Researcher: This site poses a chemical problem. Much of the surface is nonpolar, built from proline, alanine, methionine and phenylalanine, yet a lysine and some acidic residues sit among them, and stretches of backbone lie open to hydrogen bonding. A binder has to cover the greasy part without stranding its own polar groups. The target is an ABM domain-containing protein from Pseudomonadota, and the binder is a nanobody.

Target sequence: MAVTEIVRLRPAEGVDEETFLAASEVFEQDYVRHRQGFIRRTLLRGDDGDWAVIVDWATITDAEASMAAFPTDAASAPFKAVLDPATFEMKRYVVERIFEPS

Starting binder sequence: QVQLQESGGGLVQPGGSLRLSCAASGTILSDFGMGWYRQAPGKERELVASISSGNPPKYAESVEGRFTISRDNVKNTLYLQMNSLKPEDTAMYYCRDFFYNSWGQGTQVTVSS

The predicted pose of the binder on its target:
């Protein structure tokens, strides 16, 4: 079964929206899209400076490998620099059903 | 997974100093970020200091200038140096790893005459 990670986070103090978006796009291009089992990443903006990221993976092993590599991989550094790490929260879910338009 | 264990708490008089330690096991501390929190009786848990790669340490206003957070990557340990302690600093102190959202069991600090 595929898994979905839901991450909530805030940009670091003083980081504007354009800077945060740019770093998130570089992170997707340099790290996320190259990870084994990566399916899709969705970046969501909330109203009060909260952001969320939804990442879909083919397997839990793929998601776990990406999580384990993230803290030390050089490609993650620009994104780590623009987020407030104390606000970072991730939960992982097994995908039970997907419903798509016909 | 990371397991965290605090130590170094105790009873101290106002104006005294303590150094708290947070030893990590199960994995190497990441440079993503860690912090010290405290919870006084009847209050919510609050972040008092945090440290992450590429950023200066951050402190709650109530402790700035008196507390210093640091980490030793060789010993895999996070520290909180607490100087000029006040009765208001009395609390259970916890360390937290931000990436894994892991907490220690806490160490009690009591500042009283």
């Amino acid at each position: 079964m595929a898994v979905t990670e839901i991450v909530r986070l805030r940009p670091a103090e003083g980081v504007d929206e354009e800077t945060f978006l740019a770093a998130s796009e570089v992170f997707e291009q340099d790290y996320v899209r190259h990870r084994q089992g990566f399916i899709r990443r969705t970046l969501l903006r909330g109203d009060d400076g909260d952001w969320a990221v939804i990442v879909d993976w083919a397997t839990i092993t793929d998601a776990e490998a990406s999580m384990a590599a993230f803290p030390t991989d050089a490609a993650s550094a620009p994104f780590k620099a623009v987020l407030d790490p104390a606000t970072f929260e991730m939960k992982r879910y097994v995908v039970e059903r997907i419903f798509e338009p016909s | 997974q990371v397991q965290l264990q605090e130590s170094g708490g105790g009873l101290v008089q106002p104006g005294g100093s303590l150094r708290l330690s947070c030893a990590a096991s199960g994995t190497i501390l990441s440079d993503f970020g860690m912090g010290w929190y405290r919870q006084a009786p009847g209050k919510e848990r609050e972040l008092v200091a945090s440290i992450s790669s590429g950023n200066p340490p951050k402190y709650a206003e109530s402790v700035e200038g008196r507390f210093t957070i640091s980490r030793d990557n060789v010993k895999n340990t996070l520290y909180l140096q607490m100087n000029s302690l006040k009765p208001e600093d009395t609390a259970m102190y916890y360390c937290r790893d931000f990436f894994y959202n892991s907490w220690g069991q806490g160490t009690q600090v009591t500042v009283s005459s």

Modeller: Residues are numbered sequentially along each chain as shown, not by an antibody scheme. Structures and outcomes here are all computed, none measured, so whether any design really binds is unknown.

In the starting model, CDR1 and CDR3 do the work. In CDR1, Ser30 packs on target Pro71, Asp31 forms a salt bridge with target Lys80, and Phe32 lies against Phe70, Lys80, Leu83, Pro85 and Phe88. In CDR3, Arg96 hydrogen-bonds to the backbone of Ala86, Phe98 covers Pro85 and Ala86, Phe99 reaches Met67, Phe70, Pro71 and Phe88, and Tyr100 touches Met67.

Researcher: Start with CDR1. If I introduce Phe32→Leu, does predicted binding go down?

Modeller: Yes, it drops. Leu32 keeps Lys80, Leu83, Pro85 and Phe88 of the target but loses Phe70. A smaller side chain without an aromatic ring probably covers this patch less well. Phe32 stays.

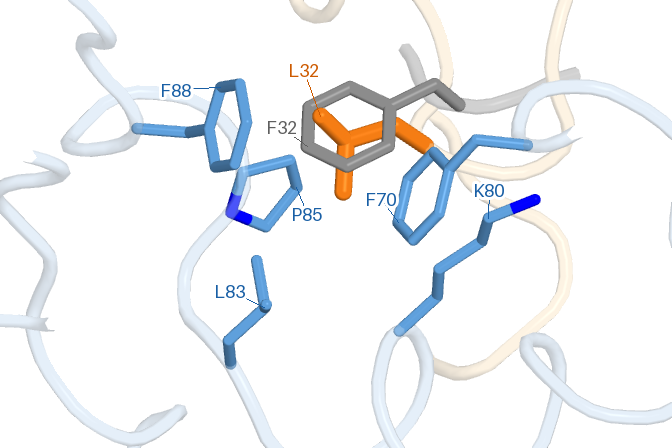
Phe32→Leu beside target residues Phe70, Lys80, Leu83, Pro85 and Phe88 (blue), with the old side chain in gray and the new one in orange. Only one of the repeated predictions is pictured each time, with dashes for its possible hydrogen bonds; some don't hold up in repeat predictions, and the text doesn't count them.

Researcher: In CDR3, is predicted binding gained or reduced with Phe99→Val?

Modeller: Reduced, and by a lot. Phe99 spans target Met67, Phe70, Pro71 and Phe88. The model with Val99 settles on no trustworthy pose, so there are no new contacts to compare. Valine is probably too small to fill the space of the ring. The starting design remains the best design so far.

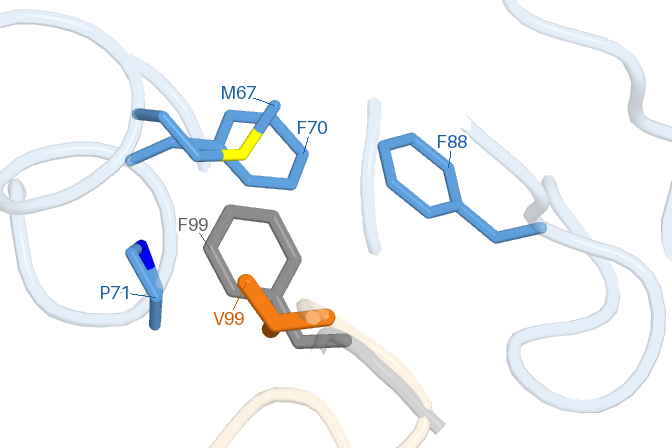
Phe99→Val, with target residues Met67, Phe70, Pro71 and Phe88.

Researcher: Would Arg96→Trp together with Phe98→Trp, both in CDR3, leave the binder binding the target any differently from the best design so far?

Modeller: Yes, more weakly, by prediction. The binder sits differently: Trp98 takes over the patch of Met67, Phe70, Pro71 and Phe88 and hydrogen-bonds to the backbone of Met67, while Trp96 has no lasting contact. Arg96's hydrogen bond to Ala86 goes, as does Phe98's packing on Pro85 and Ala86. Two bulky rings may force the shift, but the pair can't be separated. Neither is kept.

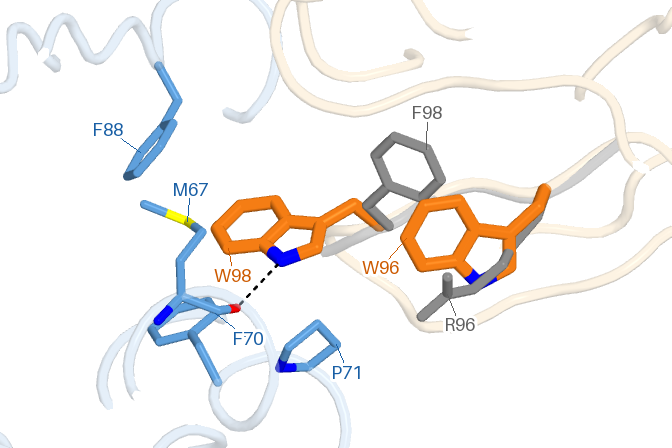
Arg96→Trp and Phe98→Trp, with target residues Met67, Phe70, Pro71 and Phe88.

Researcher: Would swapping the best design so far for the Ser52→Ala, Gly54→Asp variant, changed in CDR2, improve our predicted hit against the target?

Modeller: No, it's a lateral change. Residue 52 only grazes target Pro85 before and after, and residue 54 has no stable contact either way. With so little at stake there, a flat result is unsurprising. The mutations are not carried forward.

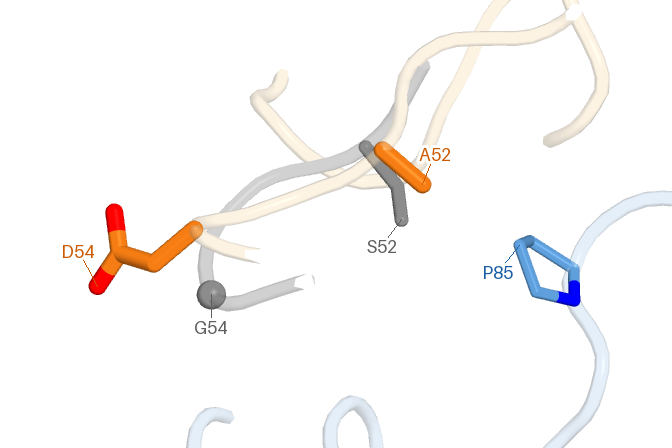
Ser52→Ala and Gly54→Asp, near target residue Pro85.

Researcher: If I introduce Phe32→Met with Arg96→Phe, does predicted binding go down?

Modeller: Yes, it drops sharply. The starting design has Phe32 on its nonpolar patch and Arg96 bonded to the Ala86 backbone; the variant's pose is too uncertain to read. Losing both the ring and the polar group could explain that, though neither mutation can be blamed alone. The best design so far is unchanged.

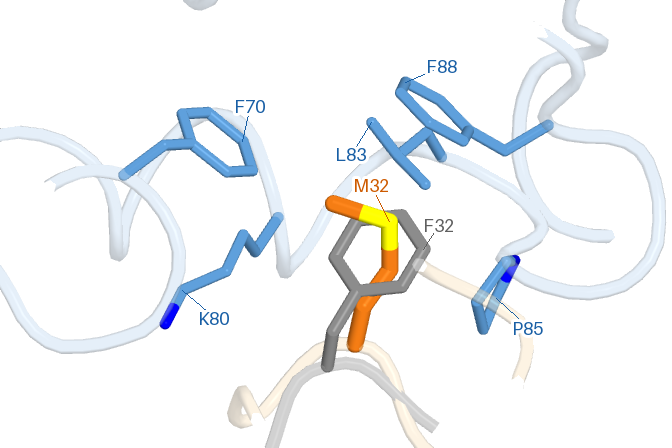
Phe32→Met and Arg96→Phe, with target residues Phe70, Lys80, Leu83, Pro85 and Phe88.

Researcher: Is predicted binding gained or reduced with Phe98→Tyr plus Phe99→Asp?

Modeller: Reduced, heavily. Both phenylalanines cover nonpolar target residues, Phe98 on Pro85 and Ala86, Phe99 on the patch around Phe70. No reliable pose replaces theirs. A charged Asp99 would probably suit that patch badly, but Tyr98 changes at the same time, so the blame stays shared. Both phenylalanines remain.

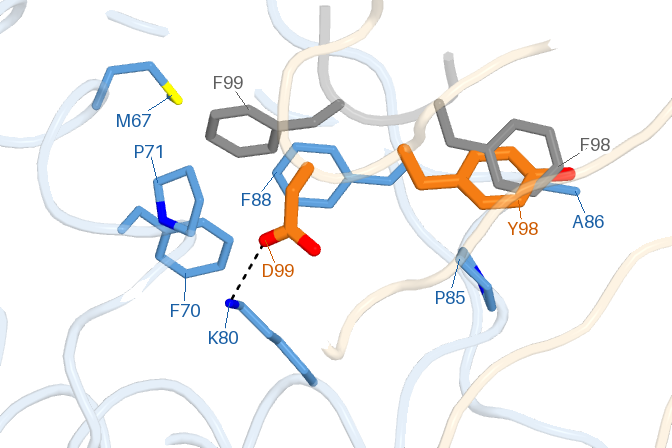
Phe98→Tyr and Phe99→Asp, with target residues including Met67, Phe70, Pro71, Pro85, Ala86 and Phe88.

Researcher: Would Ser30→Asp in CDR1 with Phe99→Trp in CDR3 leave the binder binding the target any differently from the best design so far?

Modeller: Yes, more strongly, by prediction. Trp99 keeps all four of Phe99's contacts and adds a hydrogen bond to the backbone of Met67. Asp30 still packs on Pro71. Elsewhere, the binder's Lys58 gains a salt bridge with target Asp84. A larger aromatic that can also hydrogen-bond plausibly helps, but the two mutations aren't separated. Both carry forward in the new best design so far.

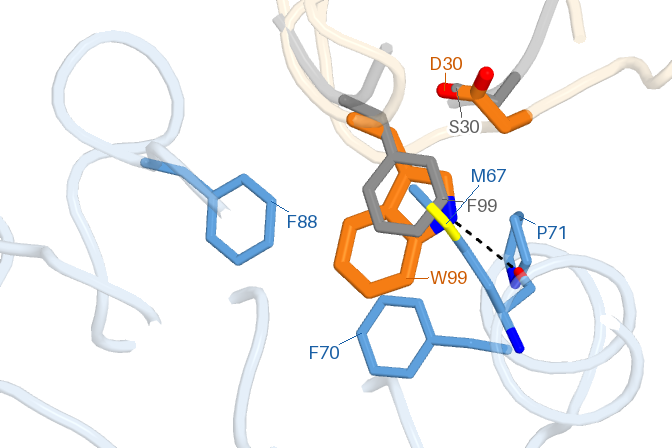
Ser30→Asp and Phe99→Trp, with target residues Met67, Phe70, Pro71 and Phe88.

Researcher: Would swapping the best design so far for the Asn55→Arg variant, changed in CDR2, improve our predicted hit?

Modeller: No, a setback. Asn55 merely brushes Lys80, Ala81 and Leu83. Arg55 packs on Pro85 and hydrogen-bonds to the backbones of Lys80 and Leu83, but Trp99 loses its bond to Met67 and its contact with Pro71, and Asp30 also leaves Pro71. The new contacts may cost more than they bring. Asn55 stays.

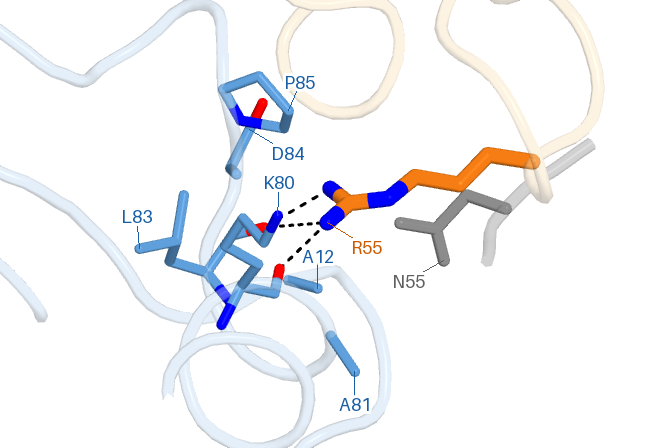
Asn55→Arg, with target residues including Lys80, Ala81, Leu83, Asp84 and Pro85.

Researcher: If I introduce Phe98→Lys and Tyr100→Phe, does predicted binding go down?

Modeller: Yes, and steeply. Lys98 gains a salt bridge with target Glu89 and hydrogen bonds to the backbones of Ala86 and Phe88, and Phe100 packs on Met67 and Ala68. But the binder shifts, losing Phe98's packing on Pro85 and Ala86, the Lys58–Asp84 salt bridge and Trp99's hold on Pro71. Charge seems a poor trade for nonpolar cover here, though the mutations came as a pair. Neither is kept.

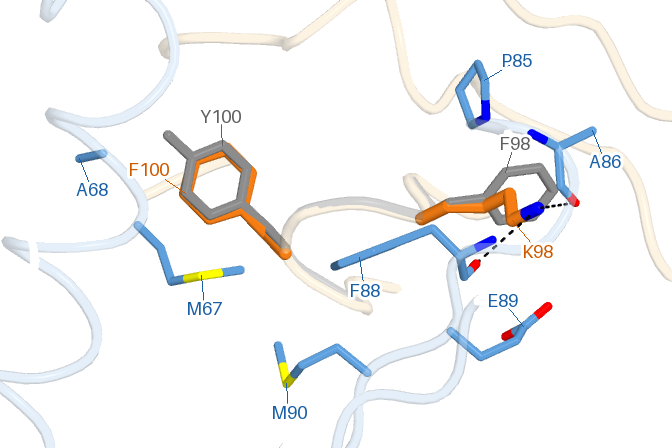
Phe98→Lys and Tyr100→Phe, with target residues including Met67, Ala68, Pro85, Ala86 and Glu89.

Researcher: Now position 98 by itself. Is predicted binding gained or reduced with Phe98→Ser?

Modeller: Reduced, by a wide margin. Ser98 still touches Pro85 and hydrogen-bonds to its backbone, but the contact with Ala86 goes, along with the Lys58–Asp84 salt bridge. Being small and polar, serine probably can't replace the nonpolar bulk of phenylalanine. With only one mutation, the fall belongs to this position. Phe98 stays.

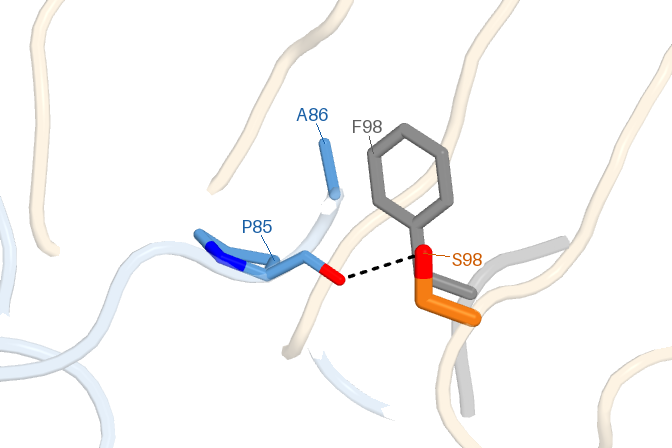
Phe98→Ser, with target residues Pro85 and Ala86.

Researcher: Would Leu29→Ala in CDR1 leave the binder binding the target any differently from the best design so far?

Modeller: No, essentially no differently, by prediction. Neither side chain has a stable target contact, which fits. The Lys58–Asp84 salt bridge disappears from the model without a visible penalty. On its own, this mutation is not carried forward.

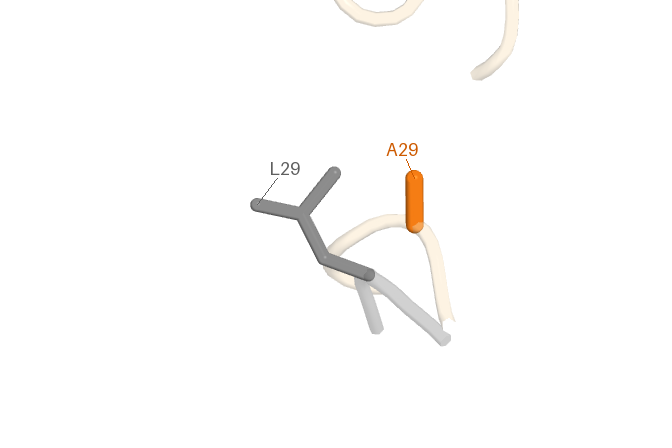
Leu29→Ala, with no target residue close enough to be drawn.

Researcher: Would swapping the best design so far for the Ser52→Ile, Phe98→Arg variant improve our predicted hit?

Modeller: No, it's a severe setback. The binder adopts another pose in which Ile52 packs on target Ala68 but Arg98 holds nothing steadily, so the cover over Pro85 and Ala86 is gone. A long charged side chain is a doubtful match for that nonpolar spot, though Ile52 may contribute to the loss. Both are dropped.

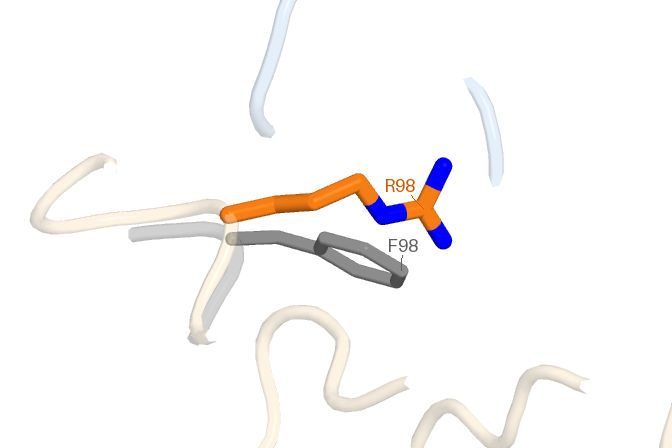
Phe98→Arg, from the variant that also carries Ser52→Ile, with no target residue close enough to be drawn.

Researcher: If I introduce Ile28→Tyr and Phe32→Tyr, both in CDR1, does predicted binding go down?

Modeller: Yes, it drops. Residue 28 makes no steady contact before or after, whereas Tyr32 loses all five of Phe32's partners: Phe70, Lys80, Leu83, Pro85 and Phe88. The added hydroxyl may sit poorly in nonpolar surroundings, but the paired change leaves that open. The best design so far stands.

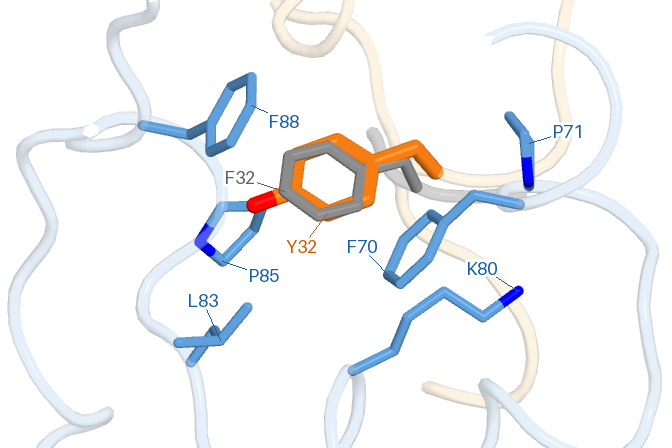
Phe32→Tyr, from the variant that also carries Ile28→Tyr, with target residues including Phe70, Lys80, Leu83, Pro85 and Phe88.

Researcher: Is predicted binding gained or reduced with Phe32→Met plus Phe98→Gly?

Modeller: Reduced, drastically. Two aromatic side chains go at once, one from the Phe70–Phe88 patch and one from Pro85 and Ala86, and the model finds no dependable pose. Less nonpolar surface is the likely reason, with no way to divide it between them. Both phenylalanines stay.

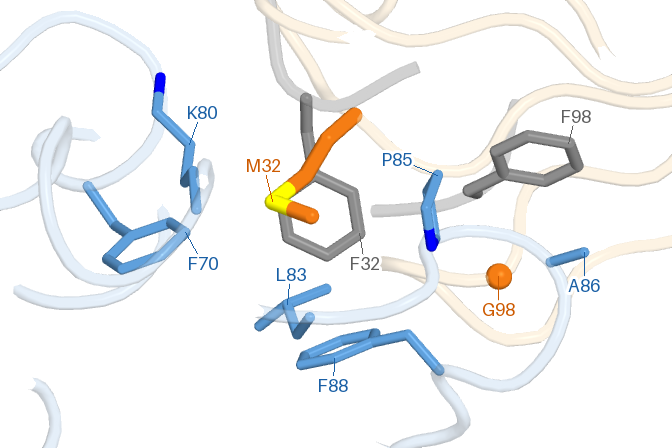
Phe32→Met and Phe98→Gly, with target residues including Phe70, Leu83, Pro85, Ala86 and Phe88.

Researcher: Would Leu29→Ala with Asn101→Gln, the latter in CDR3, leave the binder binding the target any differently from the best design so far?

Modeller: Yes, more strongly, by prediction. Asn101 has no stable contact, while Gln101 packs on target Glu89 and Met90 and hydrogen-bonds to the Met90 backbone. Arg96's bond to Ala86 is lost. Since Leu29→Ala alone changes nothing noticeable, the gain probably comes from glutamine's longer reach. Both mutations join the new best design so far.

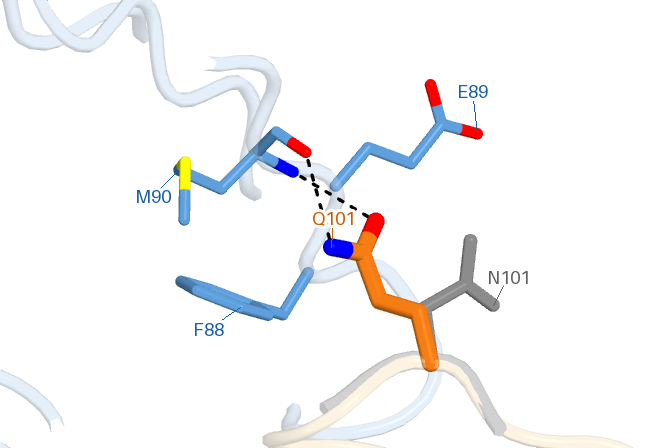
Asn101→Gln, from the variant that also carries Leu29→Ala, with target residues Phe88, Glu89 and Met90.

Researcher: Would swapping this best design so far for a Phe32→Leu variant improve our predicted hit?

Modeller: No, a setback, as in the original background. Leu32 now has no lasting contact. Trp99 moves onto Lys80 and Leu83 but leaves Met67, which Tyr100 also abandons. The smaller, non-aromatic side chain again seems insufficient. Phe32 stays.

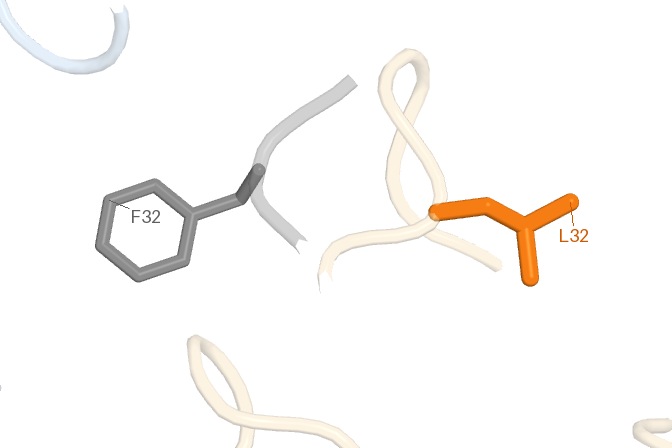
Phe32→Leu in the newer background, with no target residue close enough to be drawn.

Researcher: If I introduce Ser52→Ala and return position 101 with Gln101→Asn, does predicted binding go down?

Modeller: Yes, it drops. Asn101 loses the packing on Glu89 and Met90 and the hydrogen bond to Met90. Arg96 regains its bond to the Ala86 backbone and adds one to Phe88, without making up the difference. Residue 52 still only skims Pro85, so the shorter Asn101 is the likelier cause, though not an isolated one. Gln101 stays.

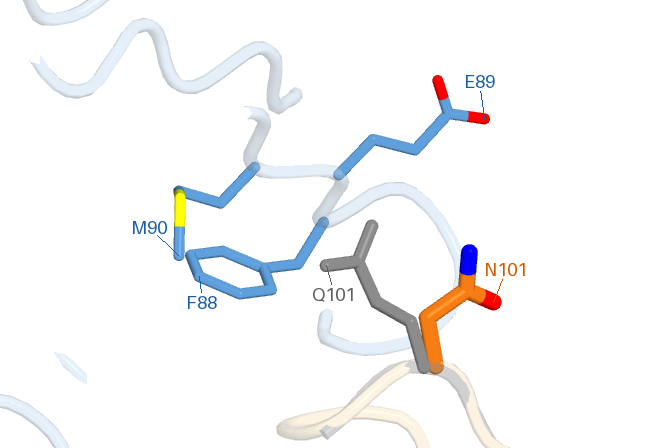
Gln101→Asn, from the variant that also carries Ser52→Ala, with target residues Phe88, Glu89 and Met90.

Researcher: Is predicted binding gained or reduced with Gly33→Ala in CDR1?

Modeller: Gained. Gly33 touches nothing steadily; Ala33 packs on target Pro85. Around it, Asp30 forms a backbone-to-backbone hydrogen bond with Pro71 and Trp99 spreads onto Lys80 and Leu83, while Phe32 gives up Phe70, Lys80 and Pro85. A small nonpolar addition suits proline, but the wider rearrangement may matter as much. Ala33 carries forward in the new best design so far.

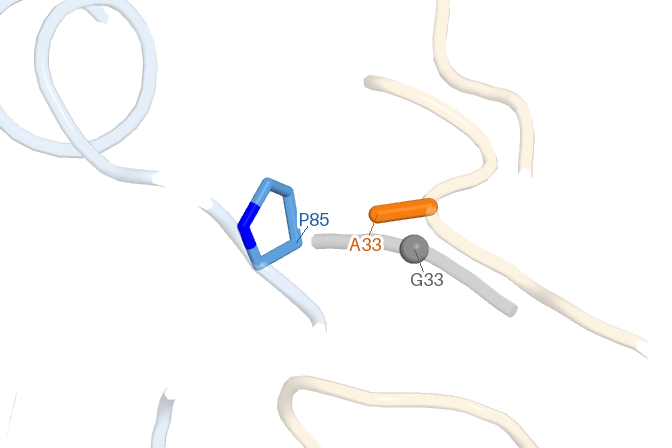
Gly33→Ala, beside target residue Pro85.

Researcher: Would Tyr100→Gly in CDR3 leave the binder binding the target any differently from the best design so far?

Modeller: Yes, more weakly, by prediction. Tyr100 packs on Ala68 and Pro71 and hydrogen-bonds to the Ala68 backbone; Gly100 has only a faint touch on Met67 and Pro71. Asp31 gains a salt bridge with Lys80, but that doesn't compensate. Losing the entire side chain is the simplest explanation. Tyr100 stays.

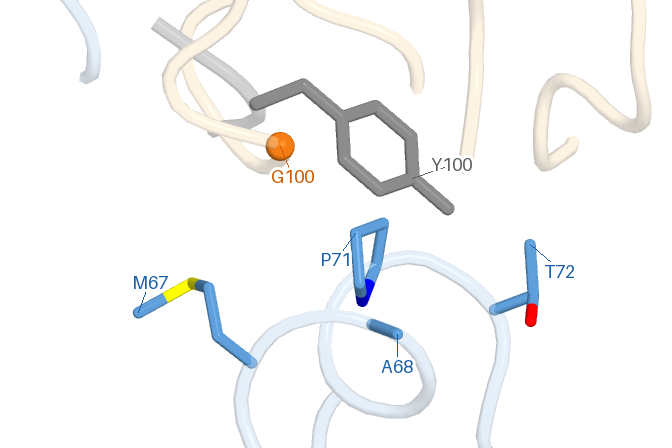
Tyr100→Gly, with target residues Met67, Ala68, Pro71 and Thr72.

Researcher: Which design is the overall best, then?

Modeller: The one carrying Leu29→Ala, Ser30→Asp, Gly33→Ala, Phe99→Trp and Asn101→Gln, predicted to be far better than the start.

Final binder sequence: QVQLQESGGGLVQPGGSLRLSCAASGTIADDFAMGWYRQAPGKERELVASISSGNPPKYAESVEGRFTISRDNVKNTLYLQMNSLKPEDTAMYYCRDFWYQSWGQGTQVTVSS

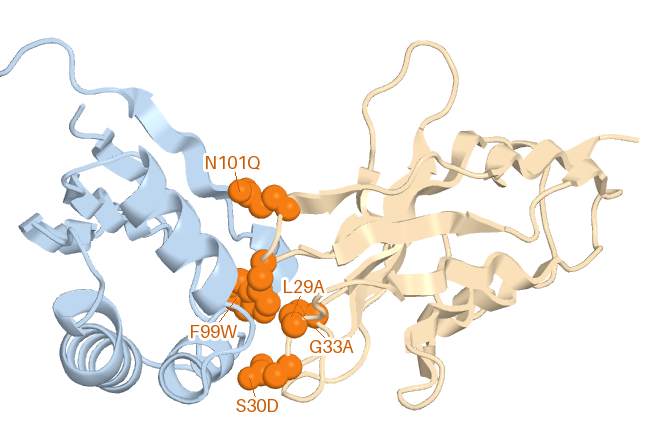
The whole final complex, with the target in pale blue, the binder in pale orange and the side chains that differ from the start as orange spheres.

Researcher: What does this target want from a binder?

Modeller: The predictions favor a CDR3 that carries most of the interface. Position 98 wants phenylalanine over Pro85 and Ala86: serine alone fails badly, and every other replacement loses too, though in company. Position 99 wants a large aromatic. Valine is far too little, and tryptophan appears in the improved designs, although it arrived with Asp30. Position 100 favors tyrosine over glycine, and position 101 favors glutamine, long enough to reach Met90.

In CDR1, phenylalanine at 32 is worth keeping, since leucine loses in two backgrounds. Why is less clear in the final model, where Phe32 has no steady contact. Alanine at 33 adds cover on Pro85. Asp30 forms a salt bridge with Lys80 in the final model, but its own value is never isolated; nor is that of Arg96.

What to avoid is stripping nonpolar bulk from 98 or 99, or counting new polar contacts as profit. Arg55 and Lys98 both gain hydrogen bonds in variants predicted to be worse. The Lys58–Asp84 salt bridge looks optional, because it can vanish with no clear change in the prediction.